Interviewer: The target is an SCP domain-containing protein from Nematostella vectensis: MEDDSFNGVKGRGGQQDNSRYDSIDKKKNKPSSSRATLELFQQQALDAHNYFRAFHGVKNLKWSHDLARGAQAWAEKLARERTLKHSTRERGEDGENLAMFTGKYESAGEEATNMWYEESAYYNFNRPGYQSNTGHFTQVVWKGTKELGLGRAKTPDGRLTFVVGRYRPSGNMLREFDNNVFPQQY
The starting nanobody is: QVQLQESGGGLVQAGGSLRLSCAASGRIDRIHAIGWFRQAPGTEREFVAAIIWYFGLTYYADSVKGRFTISIDKAKNTVYLQMNSLKPEDTAVYYCAARLPGTPPDEYNYWGQGTQVTVSS

Predicted starting complex, target first:
């Protein structure tokens, strides 16, 4: 079986300003928050997933900093090694999407999510199940998935951007497509 | 239905610039992407540039990278193609087209009527 669903699409260049929410008021009531403020990349990735999920009538994902840390570590490894390869032990039971493209580091959350979703054109909703070149799409819209985390890294020369998405619970369970992947609702 | 109307074509000398407009109306909420295509006499229609409506992500054919810029004004429901450093080879009828979610990237659902661009040497 060819593993085309795990290879990314060739990318394009891009630029975007970083916005930063600085920690400011340290009033004594600042909590030890597990809901750290999302950076722009993270917010854009989450919003893009939830934008597409709405087309399919499934609930929004929530960001997971735990998934994002794992995704970030893996993206950094892929960029150092210049290799687009799925993790195994590192992700445990979590789902994973990968993308690689030239440039576009600042917009990578939206770029990767769009690339993954465009596989929807090849999914036959009348024959639910794994289908070639659709596995990134089905993970993006998987009804049973609740949490998302992404990471991104560029190669040392700055030319390539790698994006890793992690999903919990994992999608793409072989006998569960008909209960988790639905047609677009217009 | 989505309706698309191009404007801004014309005659320009090589090295010059033009800006094309694509005004969208109807079910704007259904548009995933707007693309520009061109066709010269005796040739097949070819992709020029595309923009993803919601995200503003852009894509270009190699032959126009660095010279053409696609952009969107969502308040006016209008997509622009700024064409700089024009060459006689850019002479064509230019079409805008709209693609719905779930269609292949090379298959567009709605097309405008086209606007002529002529670049004289």
Numbering runs sequentially along each chain. Where is the site?

Designer: Mostly on target helices, around Y51, F52 and F55 and an acidic stretch including E110, E111 and E118. Edits are always the nanobody's, and the residues they contact are the target's. These structures and binding effects may be plausible, but all are computed, not measured.

Interviewer: Round one is P105K, in CDR3, where proline grazes E118 and Y122. What happens?

Designer: It is predicted to improve binding and becomes the incumbent, our running best. The pose shifts and lysine settles against E118, plausibly favored by their opposite charges.

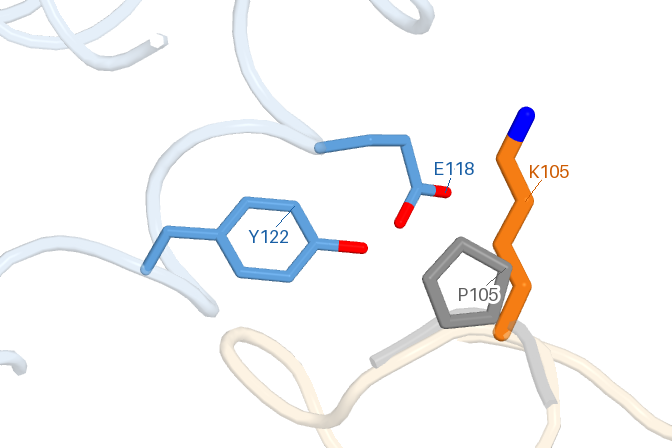
P105K near target E118 and Y122, with the old side chain gray, the new one orange and target residues blue. These views use one predicted model apiece and draw its polar contacts as dashes; only those that persist from model to model count as bonds in the text.

Interviewer: Then H32L+E107K? In CDR1, H32 rests on F52 and hydrogen-bonds to N114 and E118; E107, in CDR3, has no steady partner.

Designer: The pair is predicted to improve binding and is kept. Leucine retains only F52, and K107 has no steady partner either. Elsewhere, nanobody R30 gains a hydrogen bond to Q185's backbone, and Y54 one to D47. Added positive charge may suit this acidic site, but neither edit is isolated.

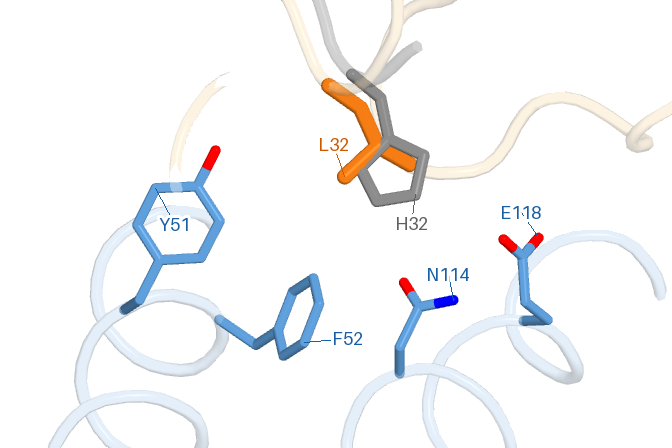
H32L beside target Y51, F52, N114 and E118.

Interviewer: What about I52Y+F55N+L57N, in CDR2? I52 brushes N114, nanobody F55 lies against A48, Y51, F52 and E110, and L57 against E110 and E111.

Designer: They are predicted to impair binding severely. Y52 hydrogen-bonds to E118 and N57 to E111, but N55 keeps only E110. The new bonds probably cannot repay the lost hydrophobic packing.

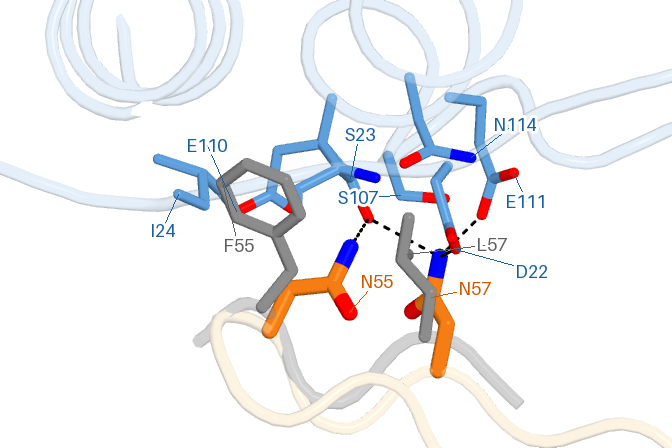
F55N+L57N with target S107, E110, E111 and N114.

Interviewer: And Y54L+L57Q? Y54, also in CDR2, meets Y51 and hydrogen-bonds to D47; L57 covers E110 and E111.

Designer: Again, the change is predicted to impair binding greatly. L54 keeps Y51 but has no hydroxyl for D47, while Q57 trades packing for a hydrogen bond to E111. Either loss could matter.

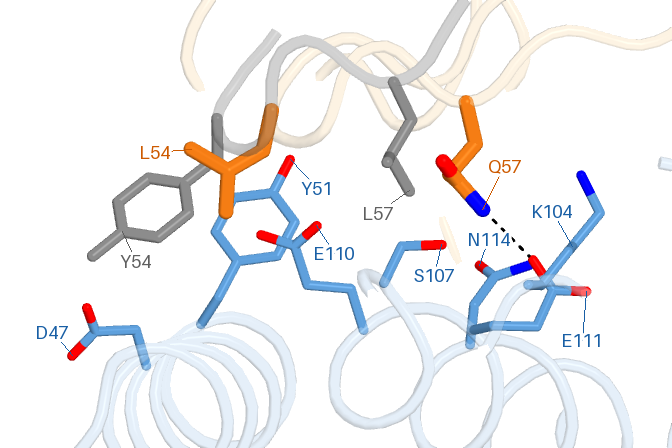
Y54L+L57Q with target D47, Y51, E110 and E111.

Interviewer: What does L57N do alone, replacing that leucine against E110 and E111?

Designer: Even alone, it is predicted to impair binding sharply. Asparagine only skims S107, E110 and E111, and the shifted pose separates nanobody Y54 from D47. Leucine likely suits the glutamates' carbon stems: acidic neighbors need not call for a polar partner.

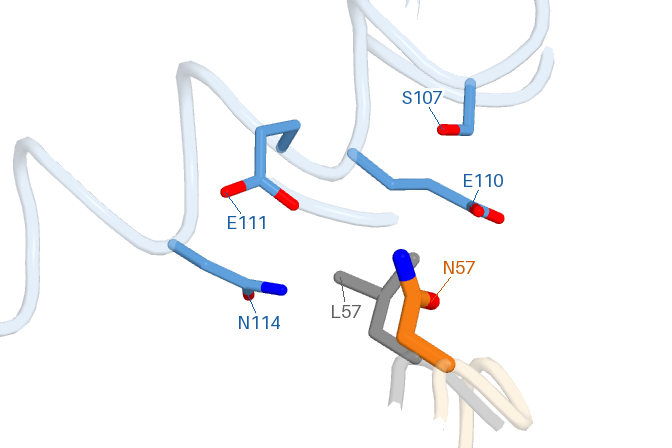
L57N near target S107, E110, E111 and N114.

Interviewer: Next, P101I+K105R. In CDR3, P101 touches target F55 and Y117 and makes a backbone hydrogen bond to Y186; K105 leans on E118.

Designer: Binding is predicted to stay about level, so the incumbent stands. Isoleucine adds F52 but loses the backbone bond, while arginine touches F6 and forms a salt bridge with E118. Gains and losses may cancel.

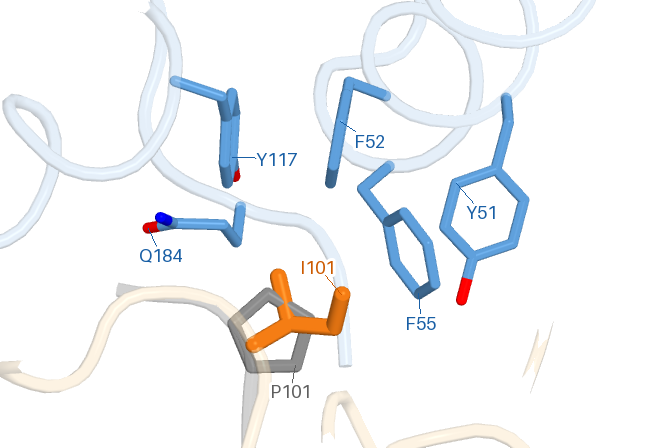
P101I among target F52, F55 and Y117.

Interviewer: How about T58I+T103I+P104M? T58 in CDR2 grazes K104; in CDR3, T103 grazes E118 and A121, and P104 sits on A121.

Designer: Together they are predicted to impair binding heavily. I58 has no steady contact, I103 and M104 reach only A121, and nanobody Y54 leaves D47. Losing proline may loosen the loop, though the cause is unresolved.

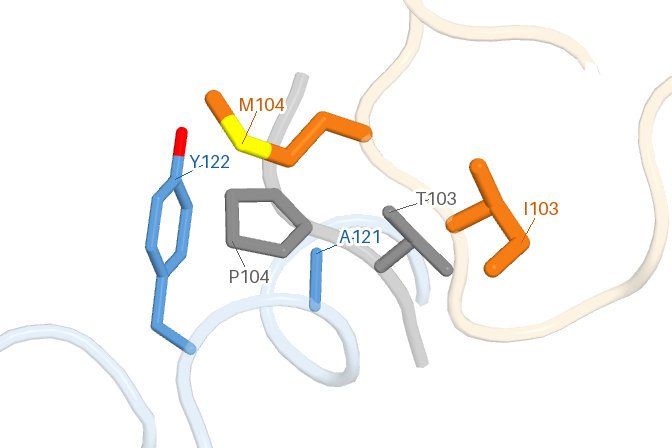
T103I+P104M beside target A121 and Y122.

Interviewer: Now L32H+P101I+T103V. L32 touches F52, P101 still meets target F55, Y117 and Y186, and T103 brushes E118 and A121.

Designer: This set is predicted to improve binding and becomes the incumbent. Restored histidine keeps F52 and regains its hydrogen bond to N114. I101 contacts target F55 and Y117, V103 skims A121, and nanobody R30 moves onto target F55. Histidine's mix of ring and polarity may help, but no edit earns sole credit.

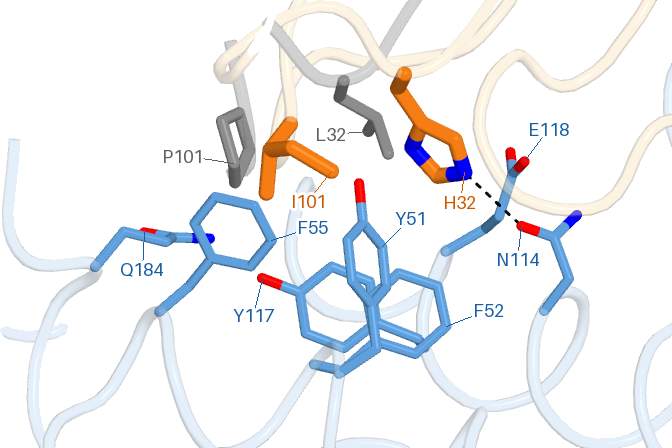
L32H+P101I with target F52, F55, N114 and Y117.

Interviewer: What of R30I+H32Y+K105P? R30, in CDR1, lies on target F55 and Y186 and hydrogen-bonds to Q185's backbone. H32 meets F52 and N114, and K105 now just grazes E118.

Designer: The trio is predicted to impair binding substantially. Y32 adds E118, but I30 keeps only Y186, and P105 meets N7 instead. Removing positive charge and arginine's long reach probably outweighs the gains.

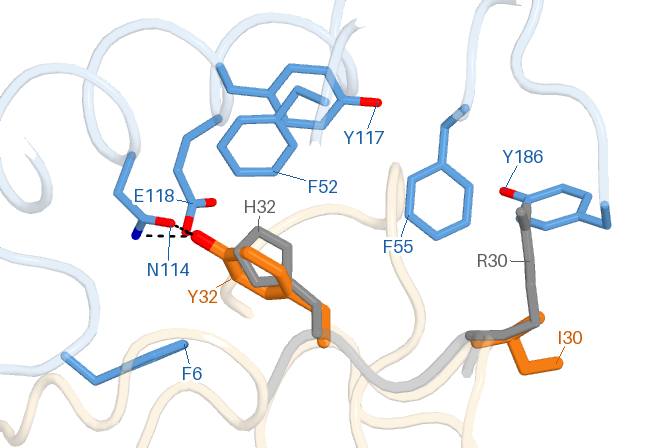
R30I+H32Y with target F52, F55, N114, E118 and Y186.

Interviewer: And R30K+F55A+V103L? R30 spans target F55, Q185 and Y186, nanobody F55 covers A48, Y51, F52 and E110, and V103 skims A121.

Designer: They are predicted to impair binding drastically. No reliable pose emerges, so new contacts are unknown. Shrinking the ring to a methyl group is a plausible cause.

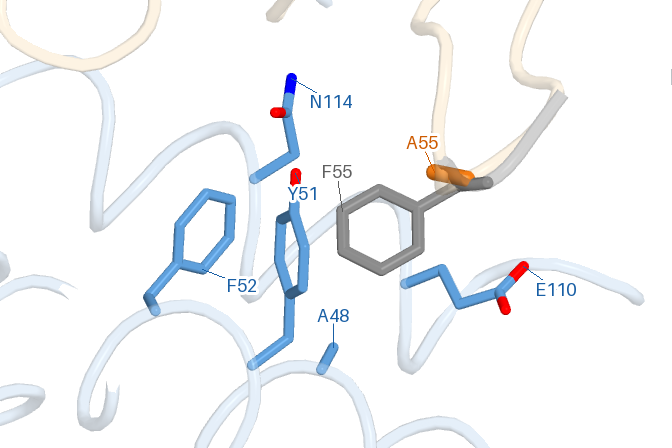
F55A, laid onto the earlier design's pose, near target A48, Y51, F52 and E110.

Interviewer: Take I52W+F55I+L57R. I52 now rests on N114, F55 occupies its patch around Y51 and F52, and L57 touches E110.

Designer: This too is predicted to impair binding greatly, and the placement is too uncertain to read. Tryptophan might crowd the interface, or the missing phenyl ring and leucine might leave it unanchored.

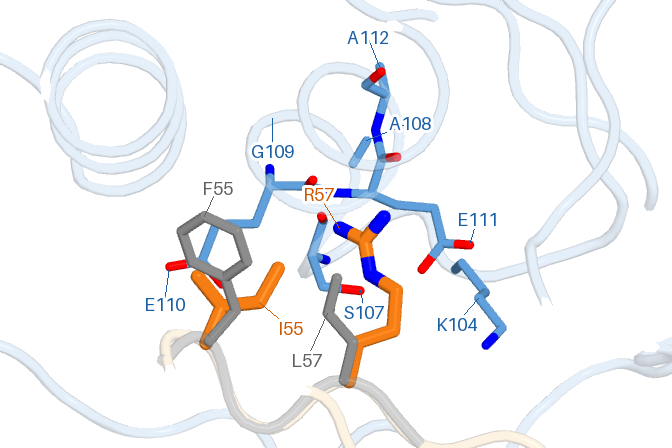
F55I+L57R, laid onto the earlier design's pose, near target S107, E110 and E111.

Interviewer: What about R30S+F55I+L57I, with R30 on target F55, Q185 and Y186, nanobody F55 in that same patch, and L57 on E110?

Designer: The combination is predicted to impair binding badly. I57 reaches E110, E111 and N114, but S30 retains only Y186, and I55 only A48. Isoleucine apparently cannot span the phenyl ring's patch, although the other edits may contribute.

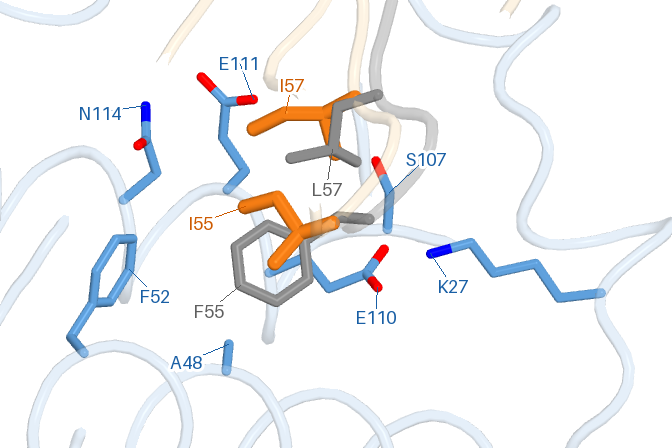
F55I+L57I with target A48, F52, E110, E111 and N114.

Interviewer: And Y54L alone? In this incumbent, the tyrosine simply rests against Y51.

Designer: It is predicted to impair binding by a wide margin. Leucine still touches Y51, but the pose shifts and nanobody F55 loses that residue. The tyrosine may stack on Y51 and help seat its neighbor.

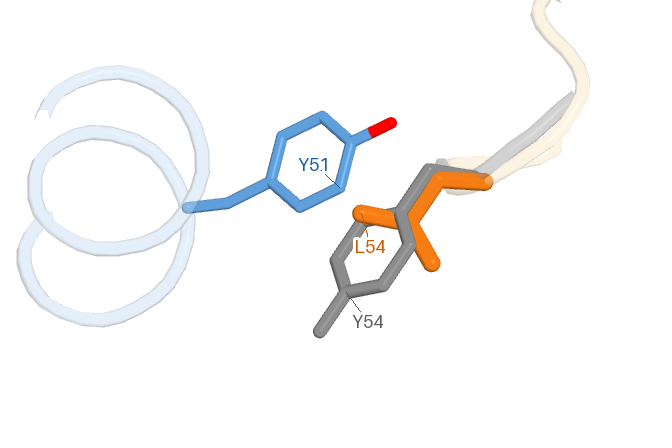
Y54L beside target Y51.

Interviewer: What does K105R do alone, where lysine lightly touches E118?

Designer: It is predicted to leave binding essentially unchanged, and lysine stays. Arginine forms salt bridges with D4 and E118, yet these bring no clear gain. Perhaps either positive side chain suffices.

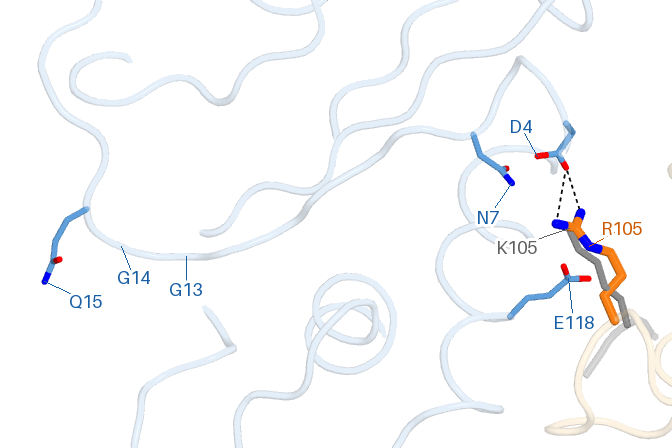
K105R near target D4 and E118.

Interviewer: Then F55L+P104L? Nanobody F55 contacts A48, Y51, F52 and E110, and P104 sits on A121.

Designer: The pair is predicted to impair binding steeply. L55 gains N114 but loses Y51, L104 adds Y122, and nanobody R30 lets go of target F55 and Q185. The lost aromatic contact or a looser CDR3 could be responsible.

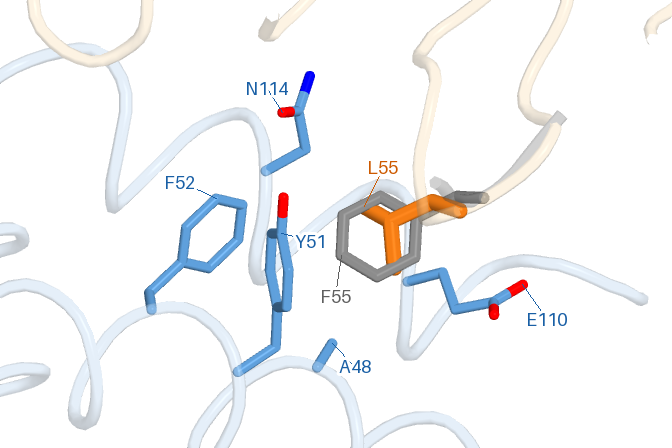
F55L with target A48, Y51, F52, E110 and N114.

Interviewer: Which design comes out best?

Designer: The round-eight incumbent, carrying P101I+T103V+P105K+E107K, with H32 restored. It is predicted to improve binding greatly over the start, with a confidently modelled interface: QVQLQESGGGLVQAGGSLRLSCAASGRIDRIHAIGWFRQAPGTEREFVAAIIWYFGLTYYADSVKGRFTISIDKAKNTVYLQMNSLKPEDTAVYYCAARLIGVPKDKYNYWGQGTQVTVSS

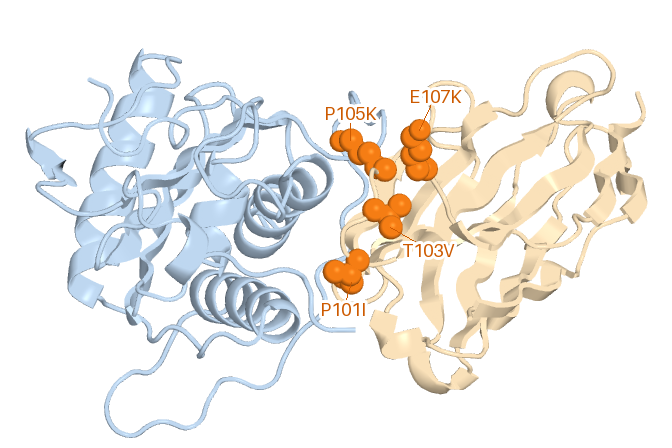
The final complex, target pale blue and nanobody pale orange, with side chains that differ from the start as orange spheres.

Interviewer: So what does this target want?

Designer: The predictions favor aromatic and hydrophobic packing from CDR2: nanobody Y54 against Y51, F55 across A48, Y51, F52 and E110, and L57 on E110. Single edits support Y54 and L57; the case for F55 rests on combinations.

Around that core, the favored design places R30 along target F55, Q185 and Y186, H32 against F52 and N114, I101 on target F55 and Y117, and P104 on A121. Near target E118, the predictions favor positive charge: R99 supplies a salt bridge, and lysine or arginine serves at nanobody position 105.

They argue against losing CDR2's rings or making position 57 polar and, less directly, against replacing R30 or P104. Extra hydrogen bonds are not expected to compensate for lost packing.